# Designing a minibinder for a Moheibacter TPM domain-containing protein

This site on a TPM domain-containing protein from Moheibacter mixes exposed hydrophobic side chains with acidic and basic ones. A binder must cover the greasy surface while leaving the nearby charges with partners or with water. The starting design, a 68-residue minibinder, approaches it with two helices and a trailing loop.

Target sequence: MKNIILVLFAFSFINCISQKNETKKFDYTYKEAETILPKPIGLVNDFSFVFNQHERNELEKLLFDYSQKTTNQIAIVTVKNIEPYTDISDYAKDIGNFWGVGTREKDNGLIIVMDMSNRTIRISSGLGTEEILSDSFLKKIIDETIIPEFKQENYYSGIKSGIERIIIEWN

Starting design: MSEEERFRARLEALLRVSEARLEEVLSAPDFDPEAAERAEALTRQIEFIRSMLANPPPFRFKDFPLDL

This is the structural model for those sequences.
């Protein structure tokens, strides 16, 4: 079993890819509907079921392989809403700090938050990441690569293309 | 306000909302098995928020976006 990110987070959350894993993710996500600050279940944390299981697996592999090659950690979070947060930037920053995305030595985390109720997206950077990926670059990725696909409800294509551009620029 | 003061203010507001949501779930007039699961999730959330207020994480994500 390829357990790339499940190995990294397995002791905190749910193990192993299987049909039962899909069932557990659905149950866990429904129970998390009342949770403002969910716990991570991997690099891809699709609590709004924006992606199908194949898409989640492909994104998880992409992000895990990148982290193995570079130590840089990218996490994706989809949530139904961020209430009572009113500012998605505060939400993304707090989730990034709570989950400890990135390595302590490099502060090389990046977190992508999708708020499905408000149809908003935010990318928040660790302090080491911001030395390499400027805010203007990340805004350009959101505006030119991700949002055009999101307007057509092509969430997977938008996120995957955005991540691929980020990966190229980061290294 | 400092980054730590803003963080505390956000978490205190989240704590109040979480406590209010838990009270609503527990006060429902009829028994509901999904309500028990929601109450458990809210209880864990409240405990988590309280632990973060007592021992905040290091702030390793940027506080404000730079000019875009």

All structures and effects described here are computed, with predicted complexes judged at the binding interface, and none is measured. Each round changes the working design, meaning the best one so far.

## Round 1: F7->R/V17->A/A35->D/P65->E

In the binder's first helix, F7 rests on target D94 and F98, and V17 on target P84. Binder A35 has no steady partner, and P65 grazes target D135. The variant scores far below the starting design.

The pose shifts. R7 keeps only F98, A17 nearly loses P84, and E65 puts an acid beside D135. Lost packing and charge repulsion may both contribute.

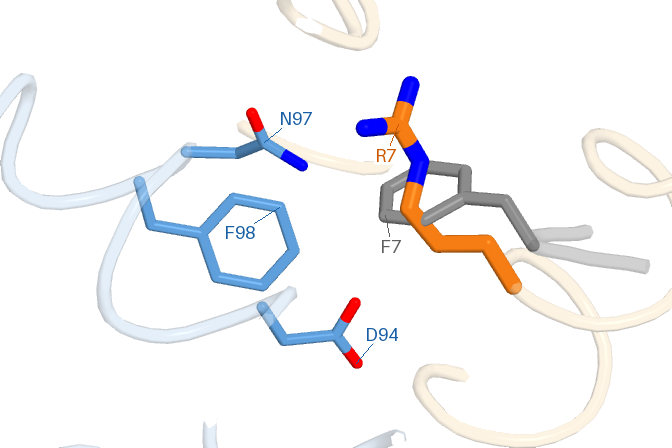
F7->R near target D94, N97 and F98, with the old side chain in gray, the new one in orange and target residues in blue. Dashes in these pictures mark polar contacts in a single prediction; some don't hold up in repeat predictions, and the text doesn't count them.

## Round 2: F59->W/R60->K

In the binder's loop, F59 brushes target N97 and L127. R60 forms a salt bridge with target D107 and hydrogen bonds with N97, R104 and L127. The calculation strongly disfavors the pair.

In a shifted pose, K60 retains only its backbone bond to N97, which W59 merely skims. Lysine lacks arginine's broad hydrogen-bonding group, but the bulky tryptophan could also be displacing the loop.

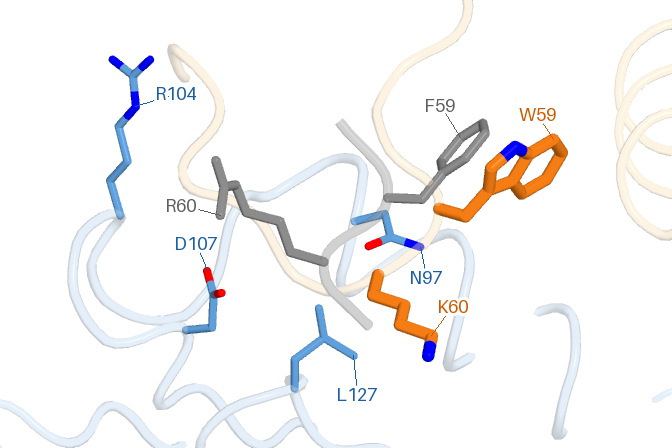
R60->K and F59->W beside target N97, R104, D107 and L127.

## Round 3: F48->N/M52->A/D63->E

On the binder's second helix, F48 lies against target L37 and F98, and M52 against F98. Loop residue D63 pairs with target K93. These changes are predicted to weaken binding greatly.

N48 bonds to the backbone of L37 and E63 keeps the salt bridge, but positions 48 and 52 both lose F98, as does binder L11. Uncovering that ring is the likely cost.

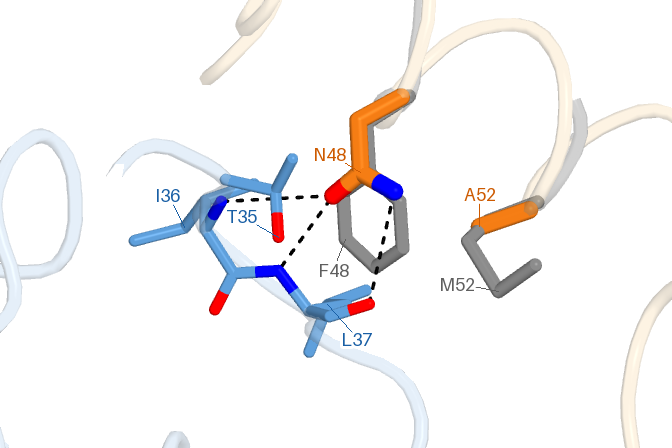
F48->N and M52->A near target T35, I36 and L37, with the old binder laid onto the new pose.

## Round 4: F7->R/A35->D/F59->G/P65->E

Binder F7 contacts target D94 and F98, F59 and P65 touch the target only lightly, and A35 has no steady contact. The result scores far below the working design.

No reliable pose emerges. Three changes recur from round 1, and glycine may add unwanted flexibility to the loop.

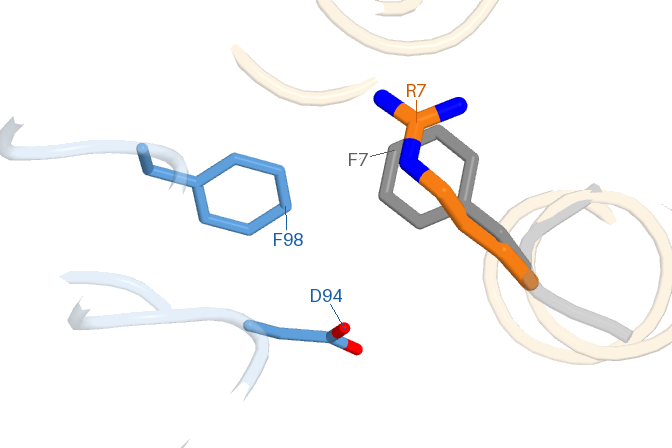
F7->R near target D94 and F98, with the variant laid onto the earlier design's pose.

## Round 5: R38->D/F61->L

Binder R38 forms a salt bridge with target E34. F61 sits in a target pocket lined by K93, G96, N97, V101, G109, I111 and S124 to G126. The pair is expected to reduce affinity sharply.

The complex cannot be modelled with confidence. Leucine probably fills the pocket less well than a flat ring, while aspartate would repel E34. Either could be responsible.

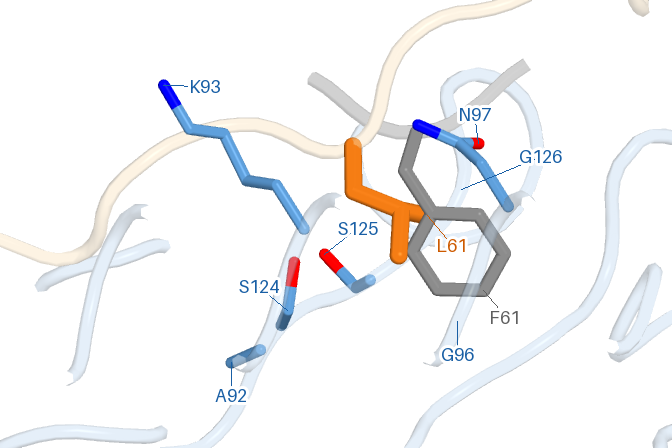
F61->L among target A92, K93, G96, N97, S124, S125 and G126.

## Round 6: E37->D/F48->Y

Binder E37 pairs with target K31, and F48 covers target L37 and F98. The calculation disfavors this variant.

D37 hardly reaches K31, and Y48 hardly meets F98. Although both changes look conservative, the shorter acid seems to lack reach, and the added hydroxyl may sit poorly against the hydrophobic patch.

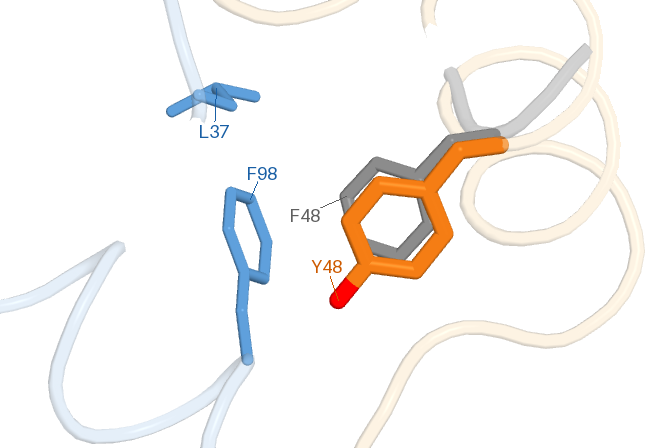
F48->Y beside target L37 and F98.

## Round 7: R10->N/L11->D/V17->P/R38->K

Binder R10 bridges target D90 and D94, L11 touches F98, V17 touches P84, and R38 pairs with E34. Binding is predicted to be much weaker.

The binder finds no dependable placement. Plausible causes include lost salt bridges, an acid against F98, and a proline that interrupts the first helix.

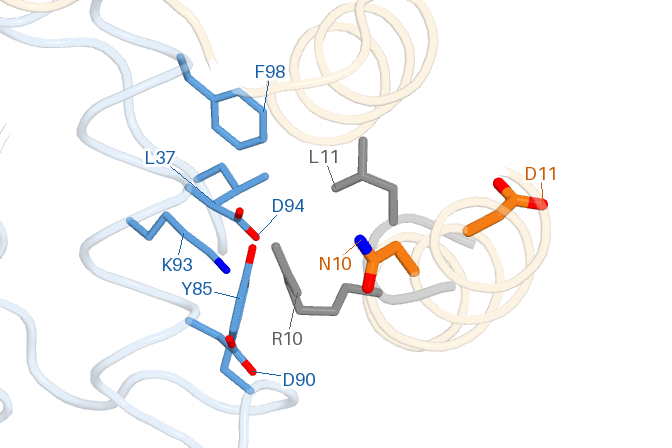
R10->N and L11->D near target L37, Y85, D90, K93, D94 and F98, with the variant laid onto the earlier design's pose.

## Round 8: L14->E/R60->V

Binder L14 nestles against target I36, P84 and Y85, while R60 links to target D107 and nearby backbone. This pair is heavily disfavored by the calculation.

The pose is too uncertain to read. Glutamate would bring charge into a hydrophobic patch and valine cannot form a salt bridge, so both changes are suspect.

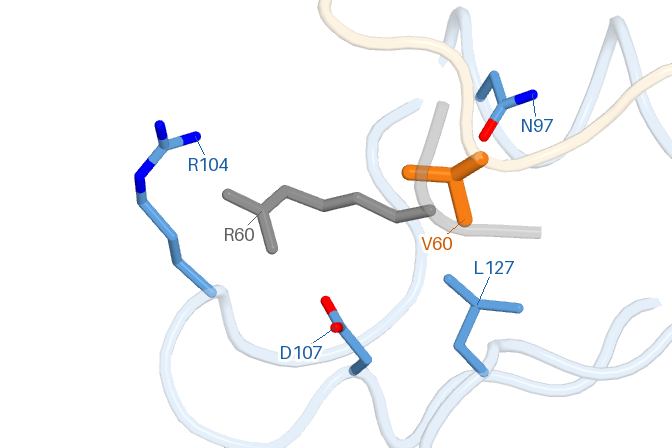
R60->V near target N97, R104, D107 and L127, with the variant laid onto the earlier design's pose.

## Round 9: E3->I/L42->Y/F59->V

Binder E3 grazes target K93, L42 has no steady partner, and F59 skims target N97 and L127. The variant falls far below the working design in the calculation.

Y42 gains a hydrogen bond to the backbone of target E34, I3 loses contact, and V59 remains marginal. Elsewhere, binder F48 loses target L37, binder P57 loses N97 and F98, and binder R38 and R44 approach target lysines. These indirect effects may explain the drop.

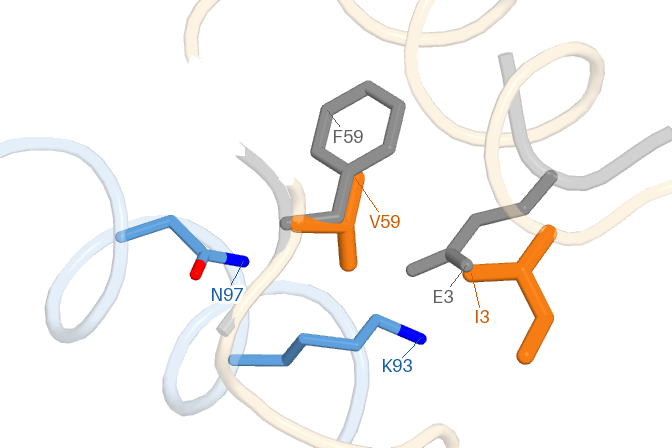
F59->V and E3->I near target K93 and N97.

## Round 10: R38->H/F59->Y

Binder R38 pairs with target E34, and F59 lies lightly against target N97 and L127. A large loss of affinity is expected.

No convincing pose results. Mostly neutral histidine would be a poorer partner for E34, but the original contacts hardly explain so large an effect.

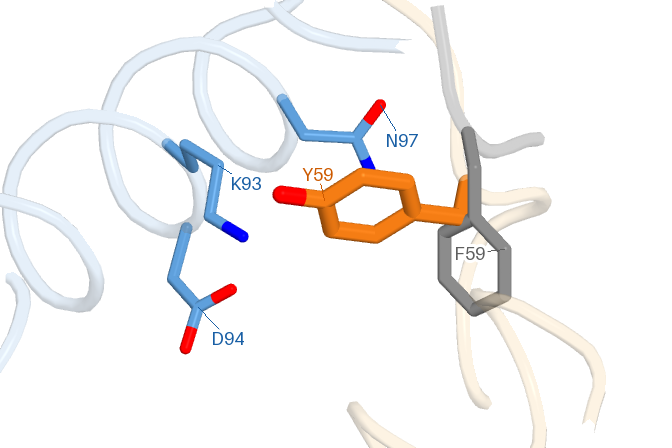
F59->Y near target K93, D94 and N97.

## Round 11: F7->L/A13->K/Q45->E/F59->L

Binder F7 touches target D94 and F98, A13 has no steady contact, Q45 rests on target T35, and F59 brushes N97 and L127. The calculation favors this set, which becomes the working design.

E45 hydrogen bonds to the backbone of target I36 and L37, and K13 reaches P84. L7 keeps F98, while L59 stays peripheral. Salt bridges also appear from binder E3 to target K93 and from binder R44 to target E32. The extra contacts probably help, though no change is isolated.

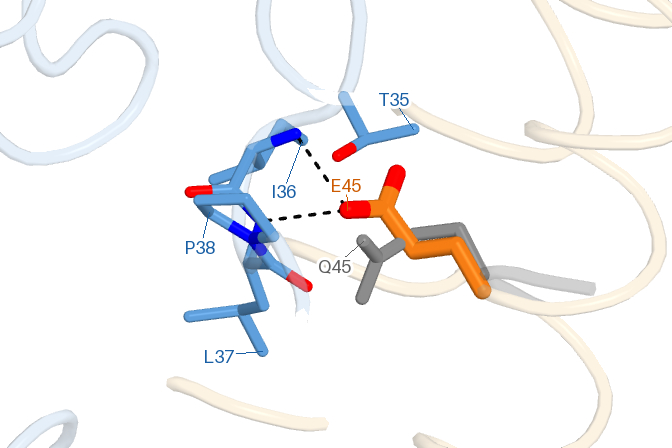
Q45->E beside target T35, I36, L37 and P38.

## Round 12: S18->L/K62->Y

Binder S18 just touches target I36. K62 shares a backbone hydrogen bond with target S125 and forms salt bridges with E130 and D135. The pair is predicted to weaken binding.

L18 gains packing on I36, but Y62 has no steady contact and the pose shifts, separating binder L14 from target Y85. Losing a positive charge near the two acids may outweigh the gain.

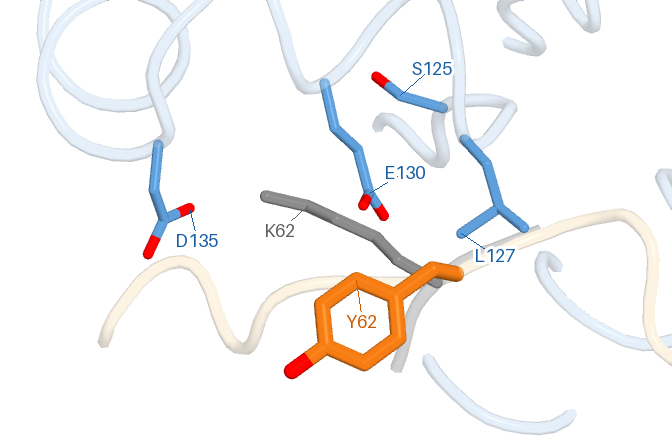
K62->Y near target S125, L127, E130 and D135.

## Round 13: E45->Q/R60->K/P65->E

Binder E45 bonds to the backbone of target I36 and L37, R60 pairs with target D107, and P65 grazes target R122. The variant scores below the working design.

Q45 keeps the backbone bonds and, unlike in round 2, K60 keeps the salt bridge. E65 makes a backbone hydrogen bond to target D135 but places like charges together. That repulsion is a candidate cause, as is weaker bonding at 45 or 60.

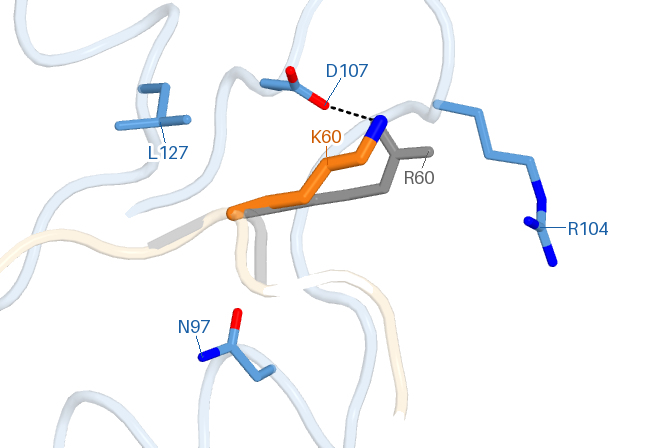
R60->K beside target N97, R104, D107 and L127.

## Round 14: R10->Q/K13->R/L14->D/R60->L

Binder R10 bridges target D90 and D94, K13 rests on P84, L14 covers I36, L37, P84 and Y85, and R60 pairs with D107. The calculation strongly disfavors these changes.

No trustworthy pose remains. Removing both arginines while putting an acid on the hydrophobic patch probably undermines several anchors at once.

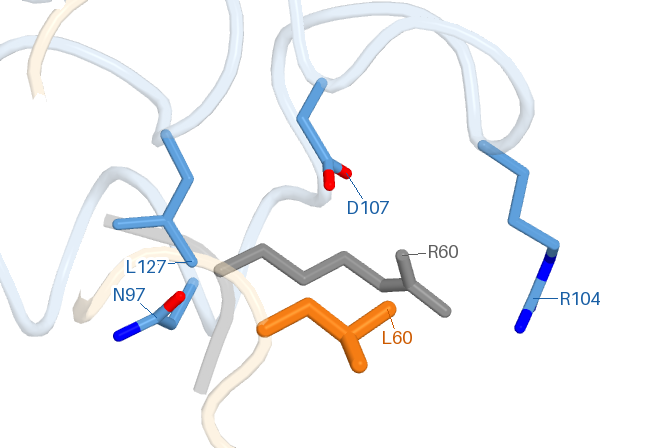
R60->L near target N97, R104, D107 and L127, with the variant laid onto the earlier design's pose.

## Round 15: L14->V/L66->D

Binder L14 packs against target I36, L37, P84 and Y85, and loop residue L66 barely meets target S89 and R122. The pair is expected to enhance affinity and is carried forward.

V14 keeps the same partners, suggesting that a smaller hydrophobic group suffices. D66 lies near another acid, target D87, while binder D63 no longer sits close to target D90. The contacts offer no clear reason for the gain.

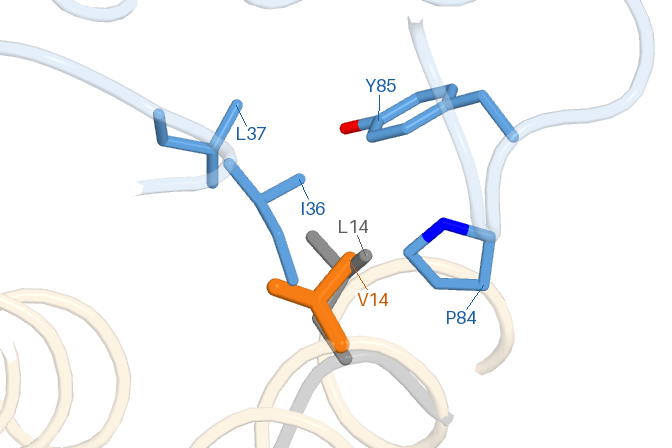
L14->V against target I36, L37, P84 and Y85.

## Round 16: P33->A/F48->A/M52->Y

Binder P33 has no steady target contact. F48 rests on target F98, which M52 now only grazes. The variant scores above the working design and replaces it.

Y52 packs on target N97 and F98, while A48 and binder I49 also meet F98. Binder L7 and L11 leave that ring, and V14 leaves target P84. Unlike in round 3, shrinking position 48 comes with a large residue at 52, which plausibly takes over covering F98. A33 still makes no steady contact but might stabilize its helix.

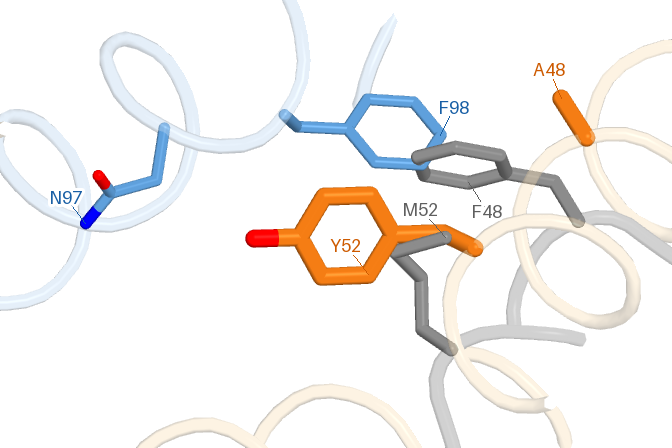
M52->Y and F48->A beside target N97 and F98.

## Round 17: E45->Q/Y52->M

Binder E45 bonds to the backbone of target I36 and L37, and Y52 lies on target N97 and F98. Reverting both is predicted to weaken binding, so the working design stands.

Q45 preserves the backbone bonds. M52 keeps F98 but loses N97, and binder A48 slips off F98 as L7 and L11 return to it. Tyrosine's broader face may matter, or charged glutamate may accept stronger hydrogen bonds than glutamine.

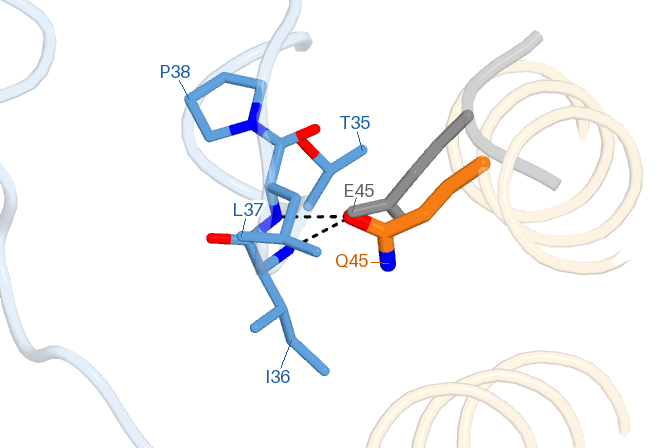
E45->Q beside target T35, I36, L37 and P38.

## The resulting design

The best design comes from round 16 and carries F7->L/A13->K/L14->V/P33->A/Q45->E/F48->A/M52->Y/F59->L/L66->D. It scores far above the start, and its predicted interface is confident.

Final design: MSEEERLRARLEKVLRVSEARLEEVLSAPDFDAEAAERAEALTREIEAIRSYLANPPPLRFKDFPDDL

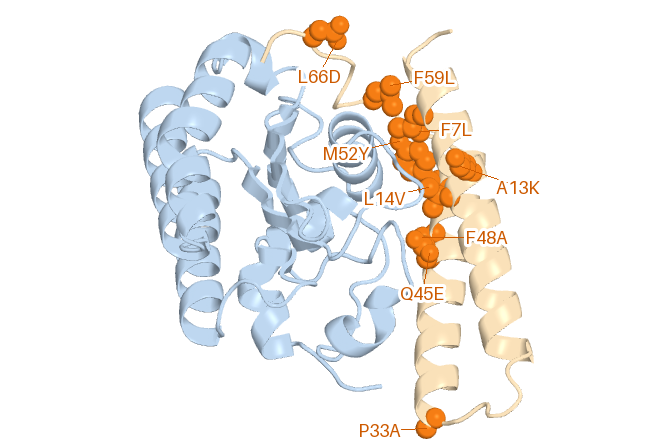
The whole final complex, with the target in pale blue, the binder in pale orange and side chains that differ from the start as orange spheres.

## What this target wants

Because changes come in groups, preferences at single positions are inferences. In the binder's loop, the predictions favor phenylalanine at 61 for the pocket around target G96, V101 and I111, and arginine at 60 for bonding to the target backbone near G100 and G102. Lysine is retained at 62, although in the final model it touches only target L127, and binder F64 lies against E130 and D135.

On the helices, the predictions favor a hydrophobic residue such as valine at 14 against target I36, L37 and Y85. Target F98 is best covered by tyrosine at 52 together with A48 and I49. Glutamate at 45 suits the target backbone at I36 and L37. Around these contacts, the favored design pairs binder R10 with target D90 and D94, binder E37 with target K31, and binder E3 and D63 with target K93.

The calculations argue against acids at binder positions 11, 14 and 65, against replacing the arginines at 10, 38 and 60, and against shrinking 48 and 52 together. Position 59 also calls for care despite its modest contacts, since leucine is the only replacement there to appear in a favored variant.